Changing a Minibinder against an Hpt Domain-Containing Protein

Target, an Hpt domain-containing protein from Gammaproteobacteria (possibly one domain of a longer chain): EAVFEEAGTPAEETVPAAPAPAPGRELDEEMVSIFLEEAVDILESAGQALAQWQAEPGALSSRSALQRDLHTLKGGARMAEIAEIGDLAHELEALYE
Starting binder, 86 residues: MKEVKKLKKEIKKEKSSKNPPSPEERKKLSKKYIKVIRKELEKIAVIIIKLLPKEQIFFFLKNKKGKKGKKLKKIIIKFFKLKKNN

Modelled complex:
Amino acid sequence: EAVFEEAGTPAEETVPAAPAPAPGRELDEEMVSIFLEEAVDILESAGQALAQWQAEPGALSSRSALQRDLHTLKGGARMAEIAEIGDLAHELEALYE
Amino acid sequence: MKEVKKLKKEIKKEKSSKNPPSPEERKKLSKKYIKVIRKELEKIAVIIIKLLPKEQIFFFLKNKKGKKGKKLKKIIIKFFKLKKNN
Repeated sequence: EAVFEEAGTPAEETVPAAPAPAPGRELDEEMVSIFLEEAVDILESAGQALAQWQAEPGALSSRSALQRDLHTLKGGARMAEIAEIGDLAHELEALYE
Repeated sequence: MKEVKKLKKEIKKEKSSKNPPSPEERKKLSKKYIKVIRKELEKIAVIIIKLLPKEQIFFFLKNKKGKKGKKLKKIIIKFFKLKKNN
């Protein structure tokens, strides 16, 4: 028998705005704005990891950090329905397989 | 790098602005910013292609059929064409 500990029941309504937007609609400018803020930070992080990887080809932590950044960028871009970014990030993730 | 930092500052400035852009201007700015981000991601893609073993890139090319991987395939082909011509 395992002691199961429930990690919090946040009484928070941090309702992810994950309701499916209607297909064929214009971009949700608020979602896009949120994504753009995140994306610039993600790209800064990815650039740093990439520079470290270029300087030290055996820098496994840098490769992992870049891979994680690409995954996060893909998720954000798809939530904002920005396919041109989400698809490229996805393709780069697949390249890492 | 410089373009991403510039974009970060522009976004921050817009958020604090008393004089927000009109809906049309906002849409235009968003498209511009999306282009910048896509361009930076393409630069990252080129460097990743240079850093990964060729076998891994060829495996990707072999295993992605149809329209999957179309954008990245174009980048890879362009990169190798330039190397071949040199």

Hpt domains are known for relaying phosphate groups through a histidine in bacterial signalling. The binder meets a mostly helical face of the target. Nonpolar residues, among them L36, V40, L43, L73, I85, L88, L92 and L95, run through this face, and acids such as E37, D41, E44, E84, D87 and E91 lie among them. The binder's helix 2 supplies the most contacts, helped by helices 1, 3 and 4. Every structure and every outcome described here is computed; nothing has been measured in a laboratory.

The working design is the binder that each new change is made on and compared with. It begins as the starting binder and is replaced only when a design is predicted to improve on it.

1. In helix 3, the binder's F60 packs on the target's A94 and L95. What does F60Y do? The design is predicted to bind more tightly, and Y60 is carried forward. The new side chain keeps both nonpolar contacts and adds a hydrogen bond to the target's E91. Nearby, the binder's K64 gains a salt bridge with E91, while L72 loses a backbone hydrogen bond to it. Probably the hydroxyl helps because it gives the ring a polar partner without costing it the packing.

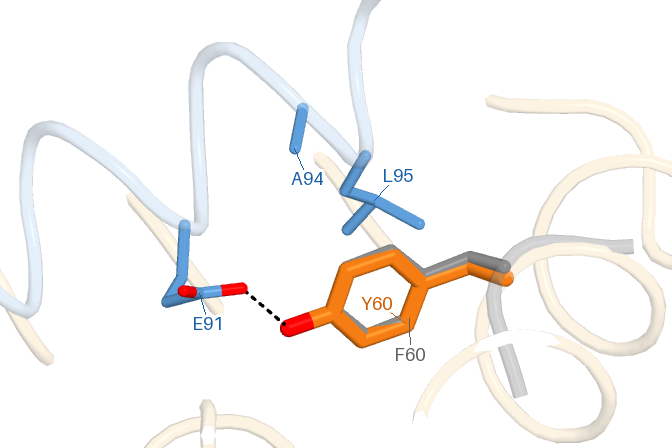
Close-up of F60Y, with the old side chain in gray, the new one in orange and the target's E91, A94 and L95 in blue. Here and below, any dashes link polar atoms that lie close in one sampled model; the text counts only contacts that most of the models share.

2. Y33 sits in the binder's helix 2, against the target's L36. How does Y33Q compare? It scores level with the working design, which stays unchanged. Q33 still packs on L36, so the contact survives the loss of the ring. An aromatic side chain is apparently not required here.

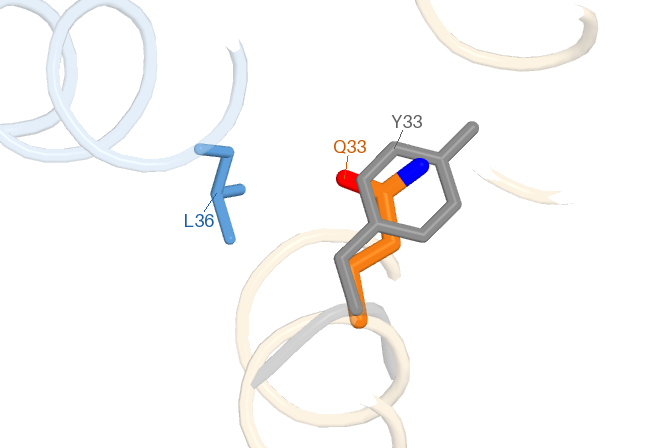
Close-up of Y33Q beside the target's L36.

3. Four changes come together: M1N in the leading loop, K28R and R38K in helix 2, and G69A in helix 4. What is their joint effect? This design is expected to be a stronger binder, and all four are carried forward. N1 gives up a marginal touch on the target's L43 and G47, and residue 28 has no steady target contact before or after. K38 still packs on the target's E84 but loses R38's salt bridge with it. A69 packs on E91, where G69 made only slight contact, and the binder's K68 now packs on D87. The added methyl at 69 may contribute, but the four changes are not separated.

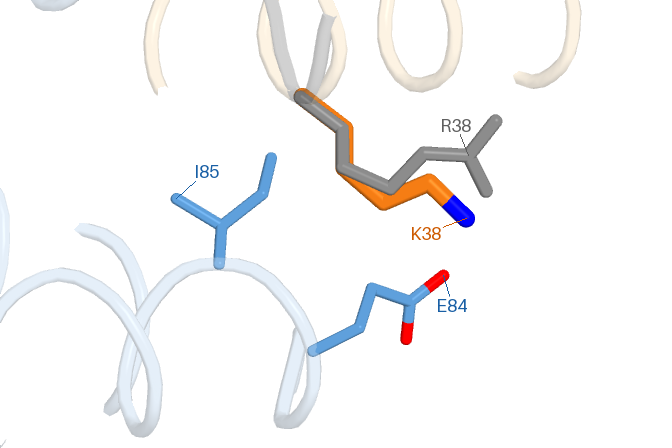
Close-up of R38K beside the target's E84 and I85.

4. The binder's K64, in the loop before helix 4, holds a salt bridge with the target's E91. What follows from K64Y? The design is predicted to bind more weakly, so K64 stays. Y64 packs on E91 and hydrogen-bonds to it, but the salt bridge is gone, and K68 no longer packs on D87. A likely reason is charge: a neutral tyrosine offsets the acid less well than a lysine does.

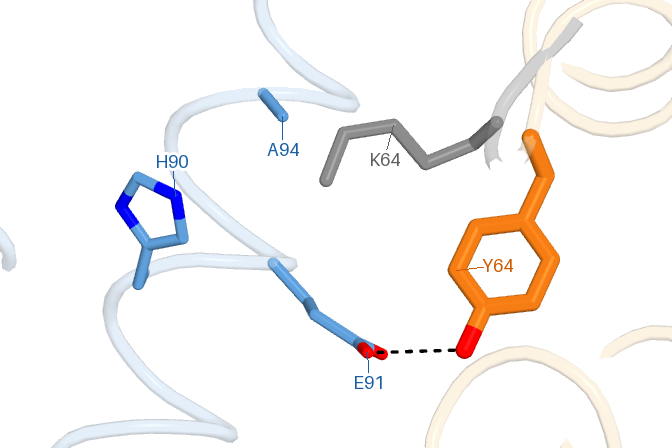
Close-up of K64Y beside the target's H90, E91 and A94.

5. Would I47L matter in helix 2, where I47 packs on the target's L50 and Q54? It is predicted to bind about as well as the working design, and I47 is kept. L47 holds on to L50 but not Q54, and K27 of the binder loses its packing on E29. The two side chains are similar in size and equally nonpolar, which probably explains the small effect.

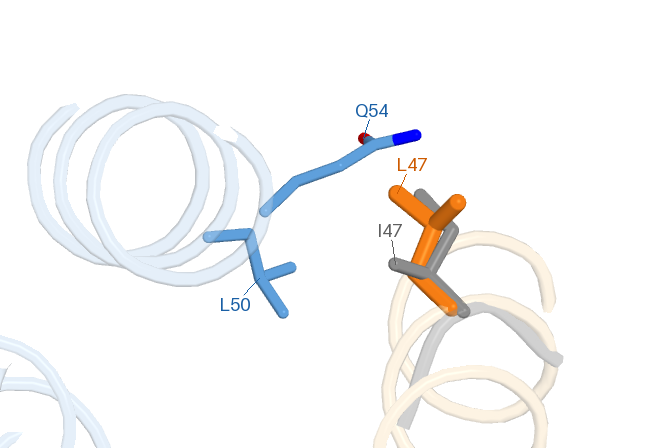
Close-up of I47L beside the target's L50 and Q54.

6. Now take L7S in helix 1, K38R and A45H in helix 2, and I57T in helix 3, all at once. Where does the design land? It scores far below the working design, and none of the four is kept. S7 loses L7's packing on the target's V40, and T57 only grazes L95, where I57 packed. H45 still packs on L92, and R38 adds a salt bridge to E84. Elsewhere, S30 loses its hydrogen bond to E29. Polar side chains replacing nonpolar ones at 7 and 57 may be part of the cause, though the blame cannot be divided.

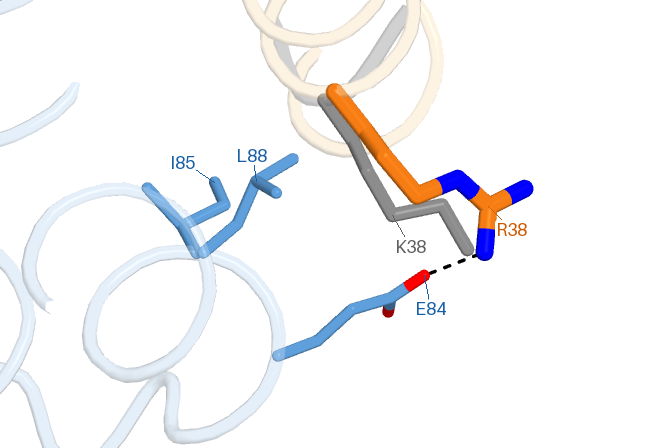
Close-up of K38R beside the target's E84, I85 and L88.

7. I11V in helix 1, Y33F and L41Y in helix 2, and Y60N in helix 3 are made together. Better or worse? The design is predicted to bind much worse, and the working design stands. V11 packs on the target's E37 instead of L36, while F33 keeps L36. Y41 stays among L70, L73, L88, A89 and L92 but leaves I85. N60 loses the packing on A94 and L95 and the hydrogen bond to E91, gaining one to the backbone of L95. The binder's Q56 also loses hydrogen bonds to the backbone of L95 and Y96. Losing the aromatic ring at 60 is a plausible factor, but not an isolated one.

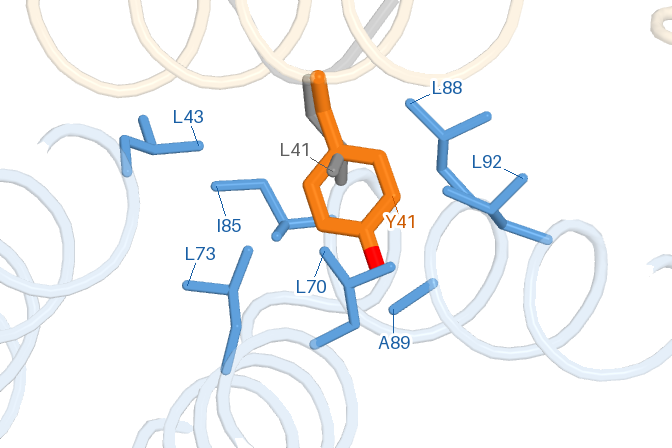
Close-up of L41Y beside the target's L43, L70, L73, I85, L88, A89 and L92.

8. What if L41F in helix 2, Y60D in helix 3, and K68E and I76A in helix 4 are combined? The result is expected to be a weaker binder, and all four are dropped. F41 leaves I85, L88, A89 and L92 of the target, keeps L73, and picks up I42 and L43. D60 packs only on L95, without the hydrogen bond to E91. E68 still packs on D87 and now reaches L88; A76 loses a marginal touch on L95. Two new acids near the target's own acids could repel them, but the share of each change is unknown.

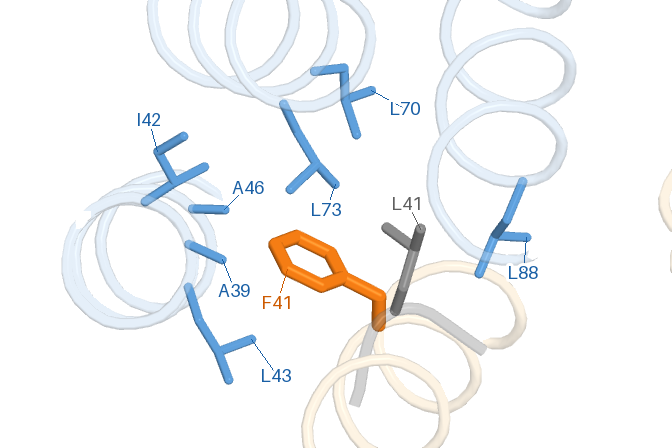
Close-up of L41F beside the target's A39, I42, L43, A46, L70, L73 and L88.

9. A45, in the middle of helix 2, packs on the target's L92. Does A45Y use that spot well? By prediction it binds far more weakly, and A45 stays. Y45 actually contacts more, packing on both L92 and L95. The cost appears elsewhere: the binder's I37 loses L36 and A39, and L41 loses A89. Presumably the ring is too bulky for this position and disturbs its neighbors.

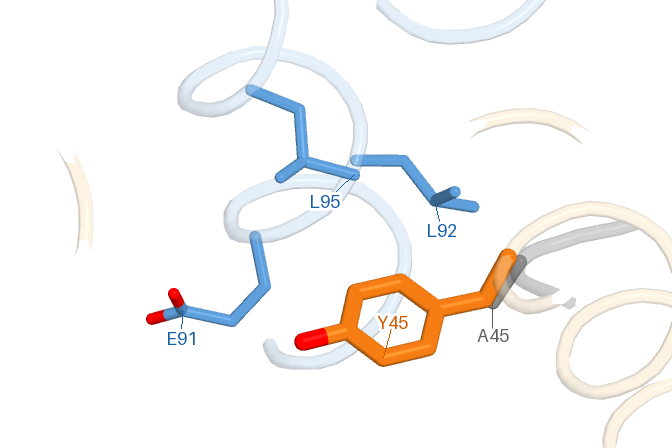
Close-up of A45Y beside the target's E91, L92 and L95.

10. The binder's I37, in helix 2, packs on the target's L36, A39, L43 and I85. What happens with I37R? The design scores far below the working design, and I37 is retained. The prediction gives no reliable placement for this variant, so its new contacts cannot be read. The old ones suggest a reason: all four partners are nonpolar, and a charged side chain suits them poorly.

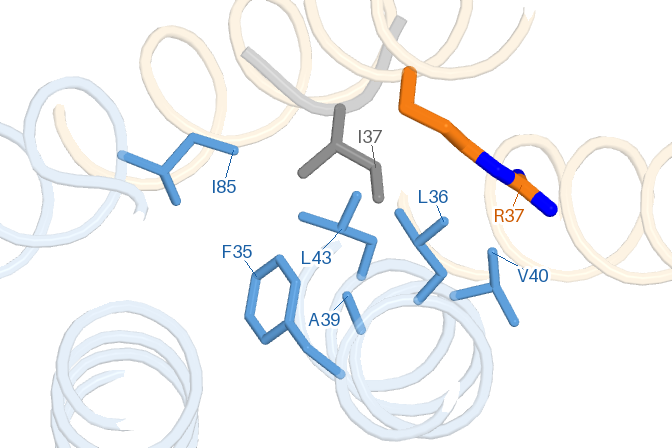
Close-up of I37R, laid onto the earlier design's pose, beside the target's F35, L36, A39, V40, L43 and I85.

11. Consider I11Q and K15I in helix 1 with L72I and I75V in helix 4. How does this set fare? It is expected to be a much weaker binder, and nothing is carried forward. Q11 packs on the target's E37 rather than L36, and I15 loses both packing on E37 and a salt bridge with it. I72 keeps all of L72's partners, L88, E91, L92 and L95, and residue 75 has no steady target contact either way. The polar side chain at 11 may hurt, but these contacts do not fully explain so large a drop.

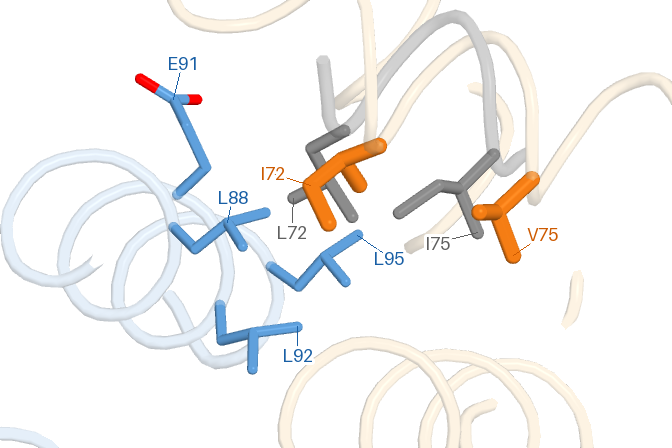
Close-up of L72I and I75V beside the target's L88, E91, L92 and L95.

12. At the start of helix 2, the binder's R26 just reaches the target's E29 and E30. Is R26K any different? Hardly: it is predicted to bind about equally well, and R26 remains. K26 makes similarly faint contact, now with E29 and S33. The positive charge is preserved and little contact was at stake, which fits the result.

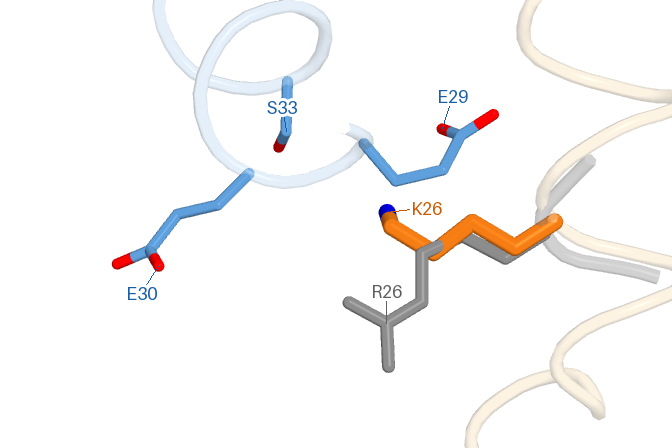
Close-up of R26K beside the target's E29, E30 and S33.

13. K5R in helix 1, I34K and I48L in helix 2, and K71E in helix 4 form the next set. What is the outcome? The design scores below the working design, which is kept. R5 touches the target's E44 as faintly as K5 did. K34 still packs on I82; L48 keeps Y96 but exchanges L66 for W53. E71 lies near E84 and L88. The binder's V4 loses L43, I11 loses L36, and A69 loses E91. Placing an acid near E84 may be unfavorable, yet no single change can be blamed.

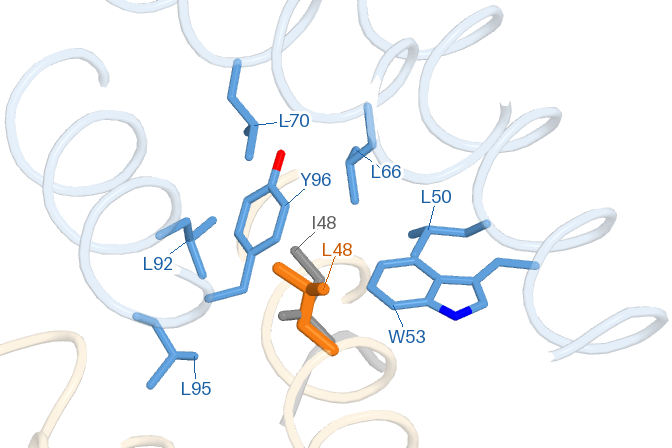
Close-up of I48L beside the target's L50, W53, L66, L70, L92, L95 and Y96.

14. How much does the binder's K38, packed on the target's E84 in helix 2, contribute? K38G tests this, and it comes out even with the working design, so K38 stays. G38 loses E84 and only brushes I85. The lysine side chain, although close to an acid, therefore seems dispensable in the prediction.

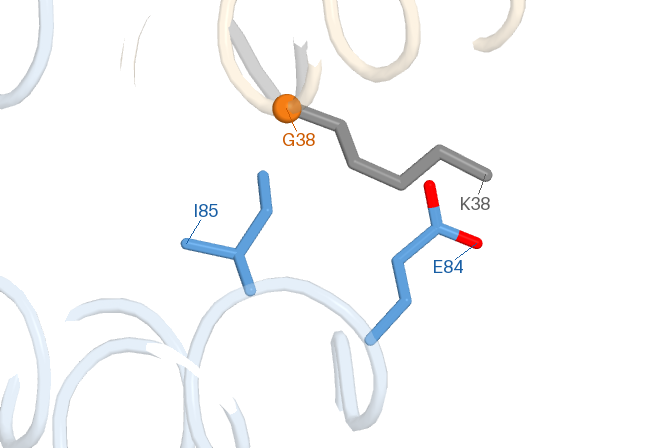
Close-up of K38G beside the target's E84 and I85.

15. Four helix 2 changes are made at once: I34V, I37W, K38R and L51Q. Do they help? The design is predicted to bind far more weakly, and none is adopted. V34 keeps the target's I82, and R38 gains a salt bridge with E84. Q51 keeps W53 and Q54 and adds a hydrogen bond to the backbone of W53. W37 contacts F35, L36, A39 and L43 but loses I85. Tryptophan may be too large where isoleucine sat, although the other changes could share the blame.

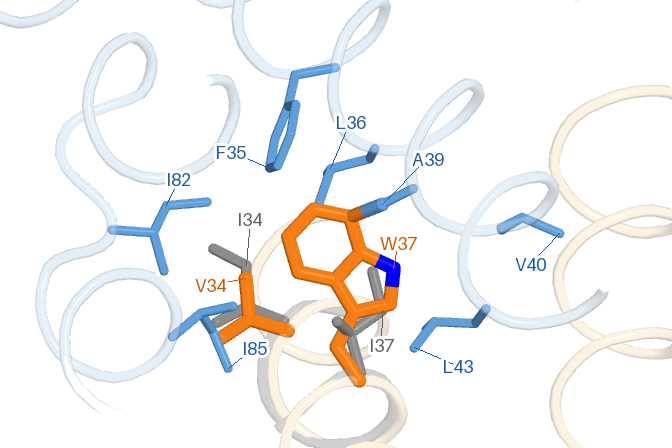
Close-up of I37W and I34V beside the target's F35, L36, A39, V40, L43, I82 and I85.

16. In helix 1, the binder's K15 packs on the target's E37 and forms a salt bridge with it. What does K15L cost? Almost nothing: it scores about the same, and K15 is kept. L15 packs on S33 instead. The binder's I11 gains E37 and R26 gains a hydrogen bond to S33, while V4 loses V40. These gains may make up for the lost salt bridge. The result also makes K15I a less likely main culprit in the earlier set with I11Q.

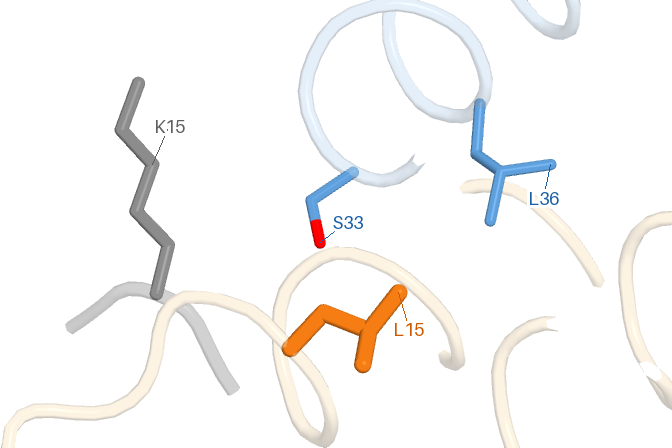
Close-up of K15L, with the old binder laid onto the new pose, beside the target's S33 and L36.

17. Could a lysine at 45 reach the target's E91? A45K does, forming a salt bridge and still packing on L92. Even so, it is expected to be a far weaker binder, and A45 remains. The binder's I37 again loses L36 and A39, as with A45Y, and K38 loses E84. Size is the likely common problem, and the new salt bridge does not make up for it.

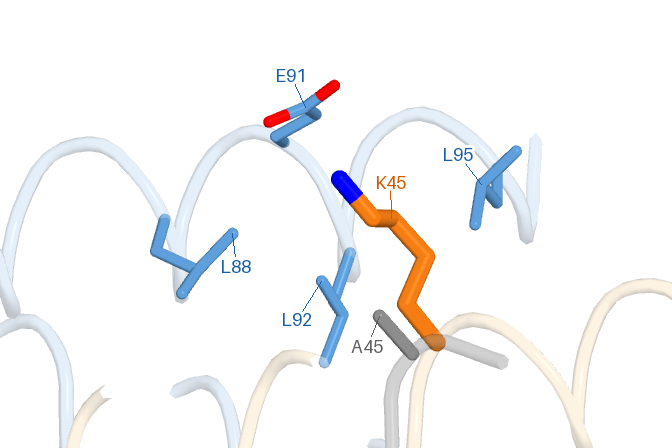
Close-up of A45K beside the target's L88, E91, L92 and L95.

The best design overall is therefore the starting binder with F60Y and M1N/K28R/R38K/G69A. It is predicted to bind far better than the start.

Final binder: NKEVKKLKKEIKKEKSSKNPPSPEERKRLSKKYIKVIKKELEKIAVIIIKLLPKEQIFFYLKNKKGKKAKKLKKIIIKFFKLKKNN

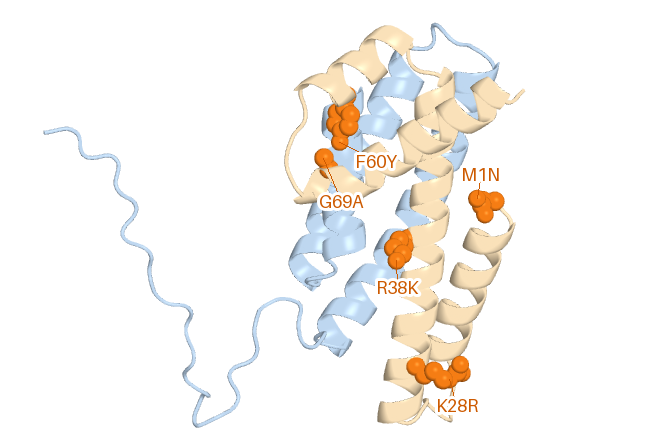
The whole final complex, with the target in pale blue, the binder in pale orange and the side chains that differ from the start as orange spheres.

What does this target want from a binder? The predictions favor a nonpolar helix 2 with closely fitted side chains. Position 37 wants isoleucine facing L36, A39, L43 and I85: arginine fails there alone, and tryptophan fails in company. Position 45 wants something as small as alanine, since tyrosine and lysine each fail alone despite added contacts. Leucine at 41 looks favorable, but its replacements were tested only alongside other changes.

Around E91, the predictions favor tyrosine at 60, which pairs packing with a hydrogen bond, and lysine at 64, which supplies positive charge. Alanine at 69 is promising but unproven by itself. Nonpolar residues at 7 and 57 also look sensible, with the same reservation.

Other positions are forgiving: 15, 26, 33, 38 and 47 each accept a tested single change with little predicted effect. Avoid bulk at 45 and charge at 37, and be wary of acids facing E84, D87 or E91. Nor should a new salt bridge or a longer list of contacts be taken as proof of improvement, because a change that disturbs the packing around it can still be predicted to bind worse.